Researcher: The target is PqqD, the peptide chaperone of pyrroloquinoline quinone biosynthesis, from an unclassified Caballeronia. Its sequence, possibly a single domain of the protein, is: MNIPMARARPRLRAPFRIEWDAYRRTVAIVHPLGRAELNRSAGEILSLCDGTRALDDIIDALEARFHATGLAADVSRFIDEARSRGWLD

The binder is a nanobody, numbered sequentially along its chain rather than by an antibody scheme, and it starts as: QVQLVETGGGLVQPGGSLKLSCAASGSIPSNFLLGWYRQAPGKQRELVATMLGGRATISEDSVKGRFTISRDNAKNTVYLQMNSLKPEDTAVYYCNANSISSPDVDYWGQGTQVTVSS

Structure prediction before any mutation:
């Protein structure tokens, strides 16, 4: 079932959390069993994945934040990757 | 694997200008978020300026109107033009490039020192 899932509002799955490192200005995805460092873009995207935004709204927010256009393919690819890693709903 | 090397730091008097360069060892794809960060001793690393898809984004409030990020794709180089420098701009400046689509692709330079003192 692809269309209903494509319009879903991505949400970081419990118990994953996003933590920002104050000294390094880096971000990590944290689970009780471990953590992995992420790049800045991943932190920005995952912080919008709180279940309140459809994919198009996430793309619009990122384009506005970075004064960019044409992010749809890259953000969609990121979301697919994050889902395959089990981070998102 | 892309390596980033910052140059152009140094000692400058207040009110002066510097242009930092960040040379990449290869082409940086357009879907990478570029950024300049700085870190003063004992302080958090802070974002100074970003650029995505060849378009510069707004600098932090503390540097607004004084710093500008740019890039030269032919030279695989990212720049930070710093004008009207103040003592509080003293820090190590770092260049970063990271992938929008690949969450663990993240490149950092080793930093260049900028010192603003009279």

Where on the target does it sit?

Modeller: Across a mostly helical surface and its neighbouring loops. The nanobody's CDR3 runs along target N39, R40 and S41 and reaches F78, E81, R85 and W87. CDR1 and CDR2 face target F66, H67, A68, L71 and D74, while the framework meets target A22 to R25. All structures and outcomes here are computed, with no experiment behind them. Each mutant is compared with the incumbent, the best design up to that point.

Researcher: What does R55L do in the binder's CDR2?

Modeller: Predicted affinity decreases sharply. Binder R55 only grazes target F66, H67, A68 and T69, whereas leucine rests against H67 and A68. That closer packing doesn't explain the loss, so arginine's charge or reach may matter.

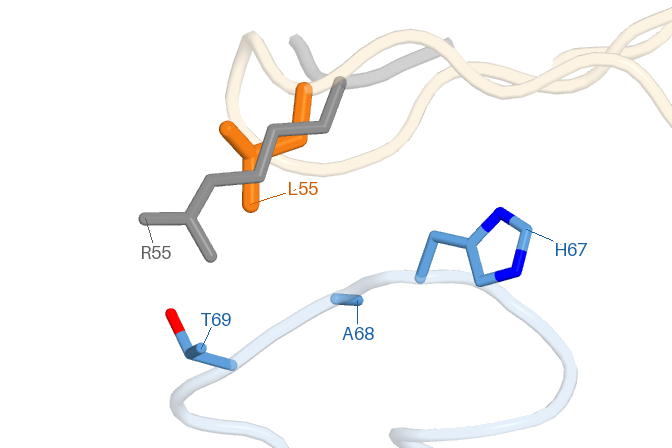
R55L beside target H67, A68 and T69, with the old side chain gray, the new one orange and target residues blue. Each close-up shows one of several predicted models, with close polar atoms joined by dashes; the text goes by what most predictions agree on, which may be fewer bonds.

Researcher: And A56I+N98F, in CDR2 and CDR3?

Modeller: That mutant ranks far lower and has no reliable docked structure. Binder A56 only brushed target H67, but N98 lay against N39 and R40 and hydrogen-bonded to S41, including its backbone. Phenylalanine's ring cannot make those bonds, which is a plausible cause, though the isoleucine could also contribute.

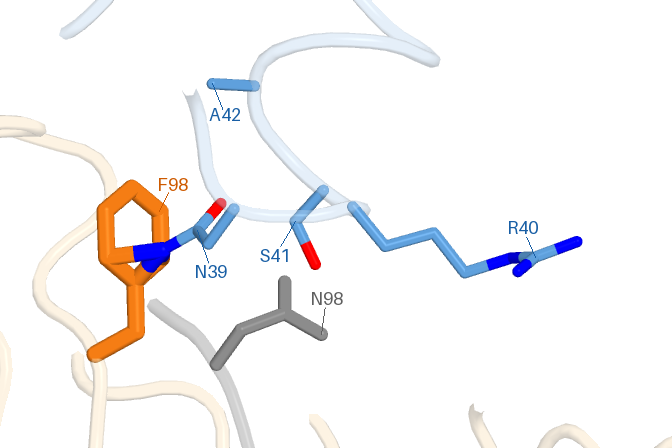
N98F with target N39, R40, S41 and A42.

Researcher: How about R55A+D106S?

Modeller: The modelled interaction gets much weaker. Binder A55 just skims target H67 and A68, and S106 in CDR3 hardly reaches N39, which the aspartate packed against. The nanobody also shifts, and its S101 leaves target D74. Both side chains are shortened and lose their charge, so neither can be singled out.

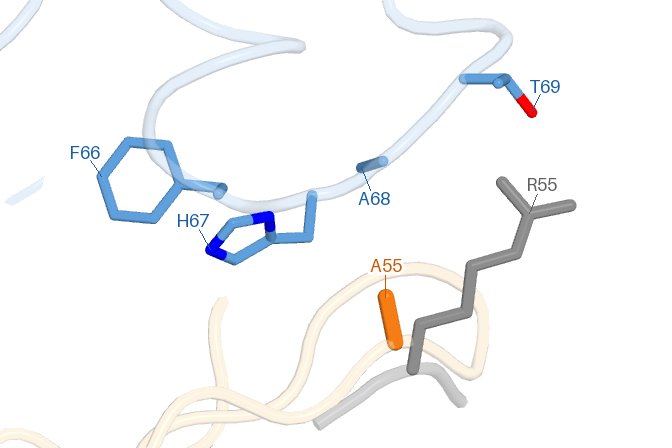
R55A with target F66, H67, A68 and T69.

Researcher: What happens with R55K+P103S?

Modeller: It is predicted to weaken binding greatly, and no placement is trustworthy. Lysine keeps the charge at binder position 55. Serine removes the CDR3 proline ring that sat against target F78, E81 and W87 while its backbone bonded to that of N39. Lost packing and a looser loop could be responsible, but this pair alone cannot show it.

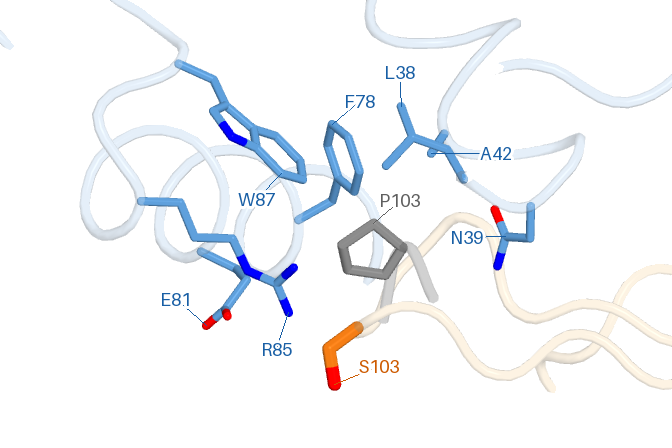
P103S, overlaid on the incumbent's pose, with target L38, N39, F78, E81, R85 and W87.

Researcher: And P103Y by itself?

Modeller: The ranking is about the same, so the starting design remains the incumbent. Tyrosine keeps the backbone bond to target N39, packs against L38, F78, R85 and W87, and hydrogen-bonds to R85. However, contact with E81 goes, as does the salt bridge from binder D104 to R85. The gains and losses may cancel.

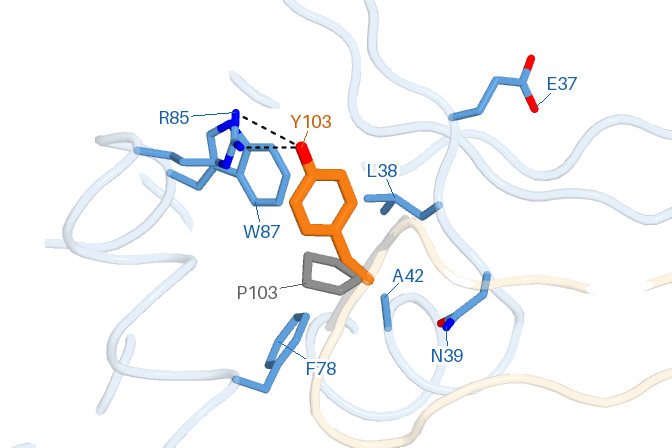
P103Y among target L38, N39, F78, R85 and W87.

Researcher: What about N98E in CDR3?

Modeller: Predicted affinity increases, and this mutant becomes the incumbent. Glutamate retains asparagine's packing on target N39 and R40 and its bonds to S41, and adds a hydrogen bond to the backbone of R40. Binder S99 also gains a backbone bond to S41. Target R40 and S41 begin a helix, where free backbone NH groups tend to welcome a negative charge, and that probably suits the carboxylate.

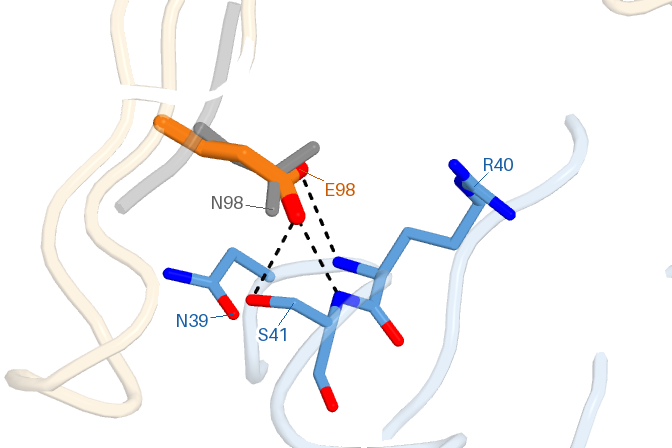
N98E beside target N39, R40 and S41.

Researcher: How does N31H fare in CDR1?

Modeller: It ranks far below the incumbent. Binder N31 both touches and hydrogen-bonds to target D74, while histidine only touches it. Farther away, framework Q39 loses its bond to the backbone of target Y23. The compact amide seems to offer a bonding geometry that the ring does not reproduce.

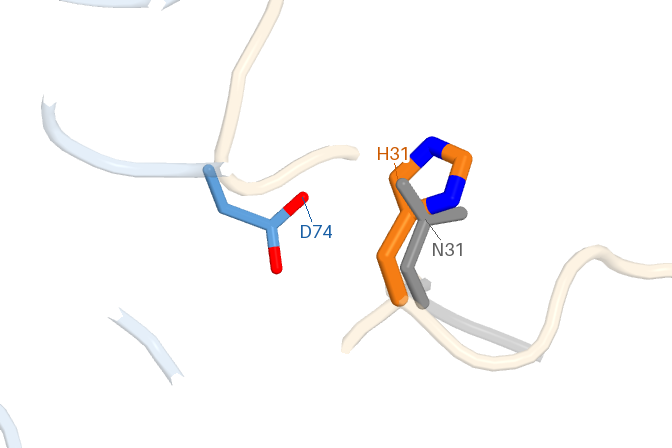
N31H next to target D74.

Researcher: And P103M?

Modeller: A large decrease in predicted affinity. Methionine keeps the backbone bond to target N39 and the incumbent proline's contacts with F78, E81, R85 and W87, and even adds L38 and A82. The contacts don't account for the result. A flexible chain may cost more to order than the ring of proline or tyrosine.

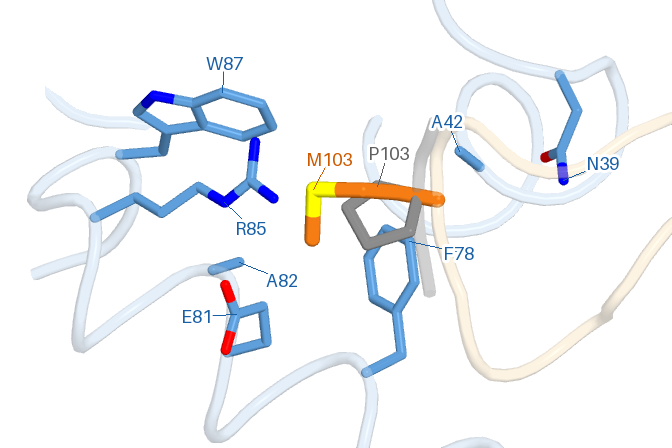
P103M among target N39, F78, E81, A82, R85 and W87.

Researcher: What does T57H do in CDR2?

Modeller: It is predicted to strengthen binding, and joins N98E in the incumbent. Threonine simply packed against target H67, whereas histidine packs there and forms a hydrogen bond too. Its longer side chain can donate or accept such a bond, which likely suits this polar loop residue.

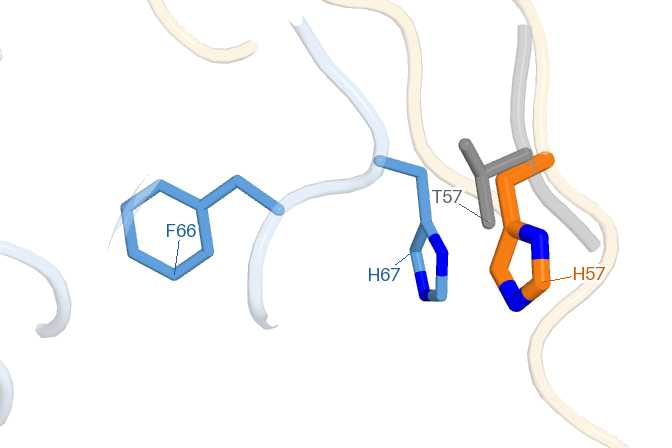
T57H with target F66 and H67.

Researcher: What about S101A in CDR3?

Modeller: Predicted affinity is essentially unchanged, and the mutation is not kept. Alanine sits against target D74 as serine does, suggesting that the hydroxyl contributes little.

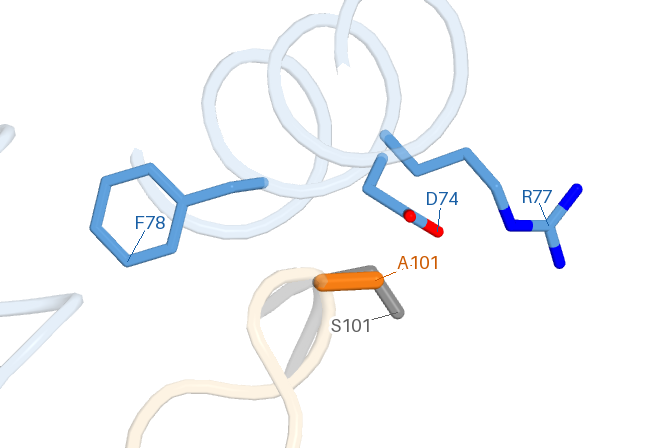
S101A near target D74, R77 and F78.

Researcher: And next door, S102D?

Modeller: It ranks level with the incumbent, so serine stays. The backbone bond to target N39 persists, and aspartate adds a salt bridge to R85. The cost of pulling water off both charges may offset that attraction.

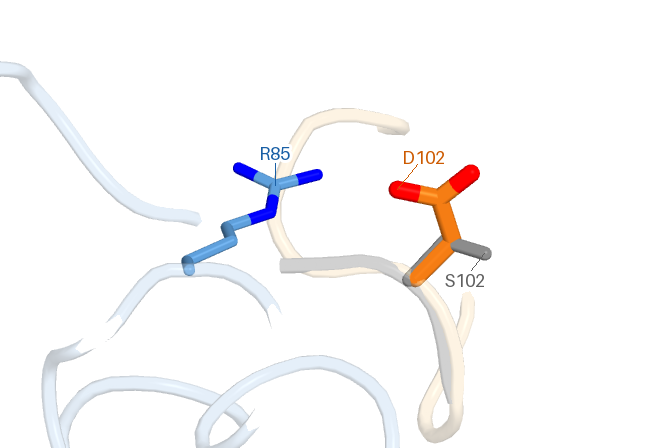
S102D with target R85.

Researcher: How does R55K do on its own?

Modeller: The modelled interaction is about as strong as before, and arginine stays. Binder R55 lightly touches target H67, A68 and T69, and lysine grazes only H67. Since leucine fared badly, a long, positive side chain seems to matter more than close packing. This also casts suspicion on P103S in the earlier pair, although the incumbent has changed since then.

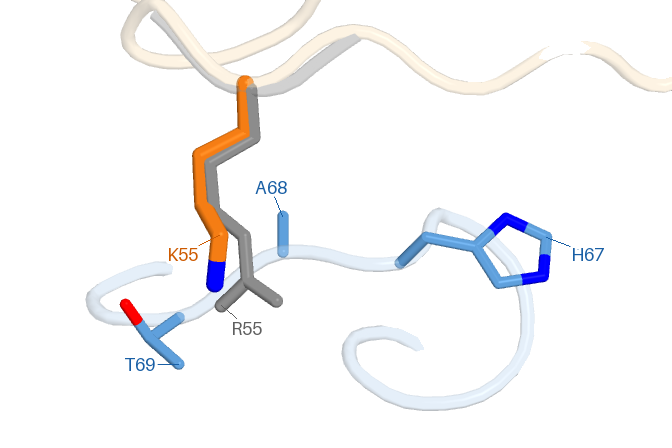
R55K beside target H67, A68 and T69.

Researcher: What about P103Y now that N98E and T57H are present?

Modeller: Again the ranking hardly moves, and proline is retained. Tyrosine holds the backbone bond to target N39, trades E81 for L38 and hydrogen-bonds to R85, while binder D104 loses its salt bridge to R85. The same exchange appears in both backgrounds.

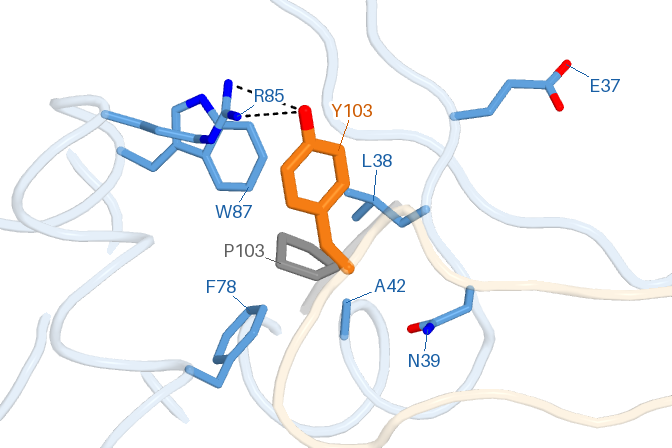
P103Y with target L38, N39, F78, R85 and W87.

Researcher: And E98K+S102N, both in CDR3?

Modeller: Predicted affinity decreases steeply, with no dependable model of the complex. Lysine replaces the carboxylate that bonded to target R40 and S41 with a positive charge. Binder position 102 bonded to N39 through its backbone, which asparagine could in principle still do. The charge reversal is the likelier cause, but the pair doesn't separate them.

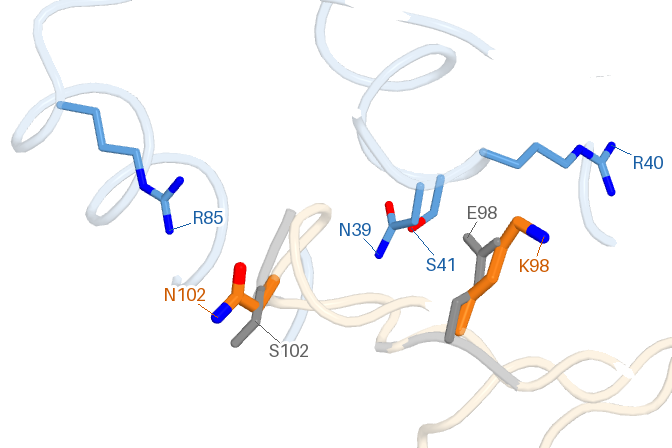
E98K+S102N, overlaid on the incumbent's pose, with target N39, R40, S41 and R85.

Researcher: What comes of E98Q+S101E?

Modeller: This mutant ranks much lower, and its docking is unresolved. Glutamine removes the charge facing target R40 and S41, while glutamate at binder position 101 would put an acid beside target D74. Either could hurt. Neutral asparagine supported a pose at position 98, so the missing charge may not be the whole story.

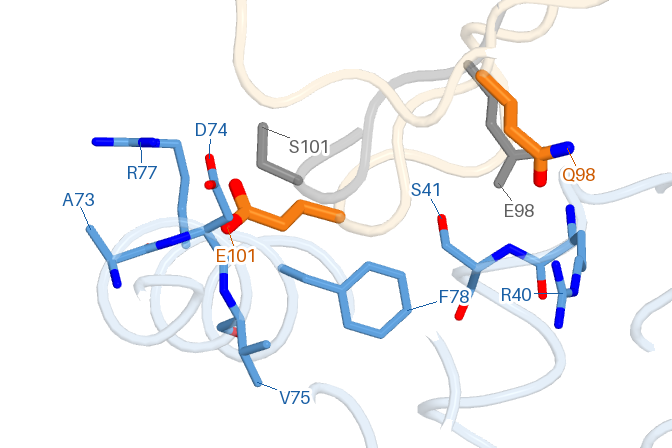
E98Q+S101E, overlaid on the incumbent's pose, with target R40, S41, D74, R77 and F78.

Researcher: And E98K alone?

Modeller: It is predicted to weaken binding severely, again leaving no credible pose. So this mutation is sufficient without S102N. Lysine cannot accept hydrogen bonds from the backbone of target R40 and S41 as glutamate does, and R40 probably repels it.

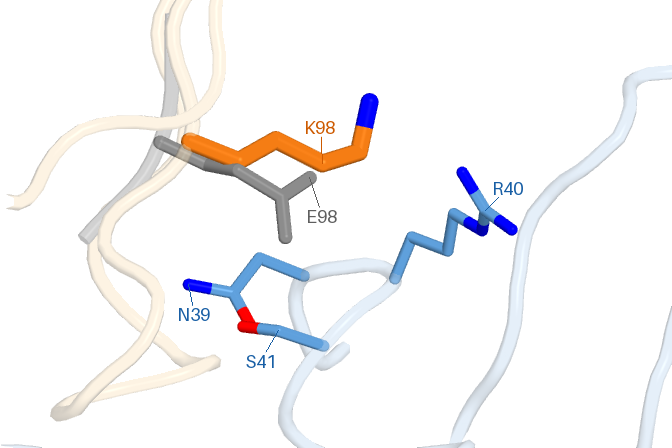
E98K, overlaid on the incumbent's pose, beside target N39, R40 and S41.

Researcher: What does I100V do in CDR3?

Modeller: It makes little difference to predicted affinity, and isoleucine stays. The shorter valine keeps target D74 but exchanges F66 for S41. Binder L47 loses contact with target R25, and binder S99 loses its backbone bond to S41. Those contacts appear dispensable, and either branched hydrophobic residue seems to fit.

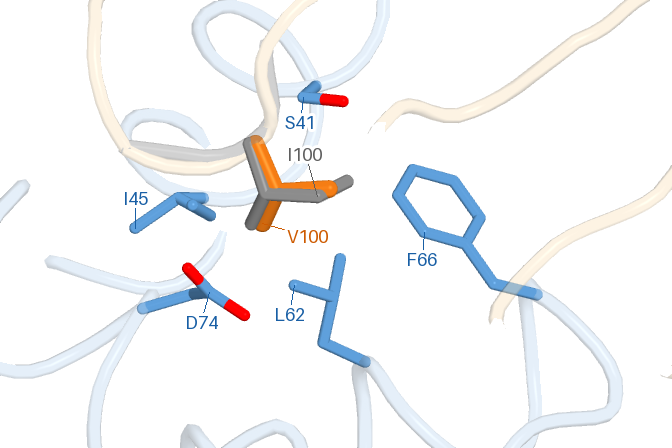
I100V among target S41, I45, L62, F66 and D74.

Researcher: How about L33K+L52I, in CDR1 and CDR2?

Modeller: The modelled interaction gets stronger, and both mutations enter the incumbent. Binder K33 packs on target F66 as leucine did, presumably through its hydrocarbon stem. Binder I52 keeps F66 and A68 but lets go of L71. The gains are elsewhere: target R40 now forms salt bridges with binder E98 and D106 and packs against framework Y37. Binder L47 and S99 lose their contacts with target R25 and S41, respectively. Better engagement of R40 may explain the improvement, but neither mutation can be credited alone.

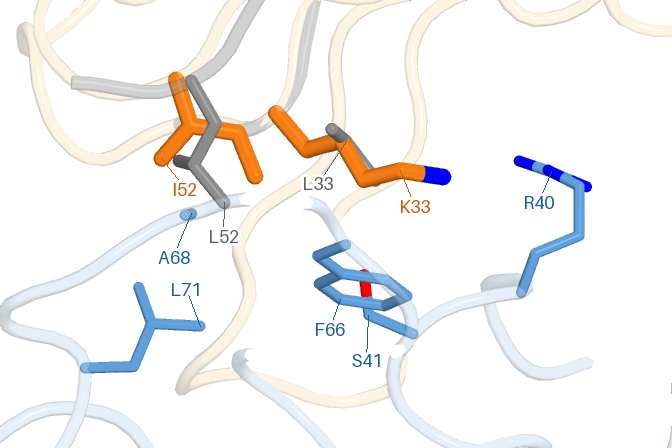
L33K+L52I with target R40, S41, F66, A68 and L71.

Researcher: And S101W?

Modeller: It ranks far lower, with no convincing bound arrangement, and the incumbent stands. Binder S101 lies against target D74 and R77. Since alanine was tolerated, the likely problem is too little room for tryptophan's bulk.

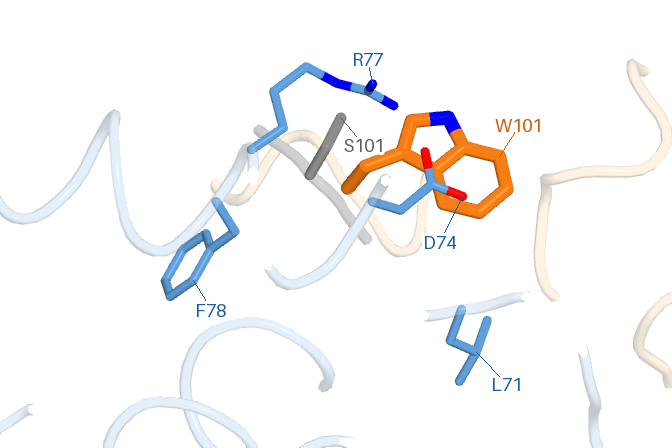
S101W near target L71, D74, R77 and F78.

Researcher: Which design is best overall?

Modeller: The one carrying L33K+L52I+T57H+N98E. It ranks far higher than the start and has a confidently predicted interface. Its sequence is: QVQLVETGGGLVQPGGSLKLSCAASGSIPSNFKLGWYRQAPGKQRELVATMIGGRAHISEDSVKGRFTISRDNAKNTVYLQMNSLKPEDTAVYYCNAESISSPDVDYWGQGTQVTVSS

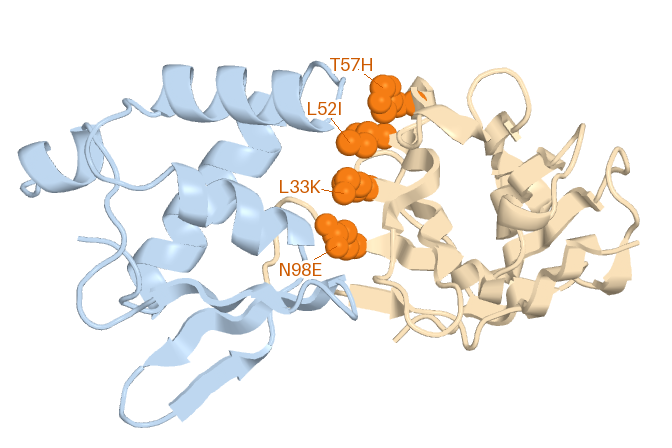
The whole final complex, with the target pale blue, the binder pale orange and the side chains that differ from the start shown as orange spheres.

Researcher: So what does this target want from a binder?

Modeller: The predictions favor a CDR3 whose backbone hydrogen-bonds to target N39, with glutamate at binder position 98 facing R40 and S41 and D106 also pairing with R40. At binder position 103 they favor a ring, proline or tyrosine, against target F78 and W87. Position 101 suits a small residue and position 100 a branched hydrophobic one.

Beyond CDR3, they favor binder N31 bonding to target D74, H57 bonding to target H67, and a long positive residue at 55, where the final arginine bonds to the H67 backbone. Binder K33 and I52 are favored as a pair against target F66. Framework Q39 and R45 hold the backbone of target Y23, though neither was varied.

The mutations to avoid on these predictions are lysine at binder position 98, tryptophan at 101, methionine at 103, histidine at 31 and leucine at 55. Extra contacts are not enough either: neither broader packing at 103 nor a new salt bridge at 102 increases predicted affinity.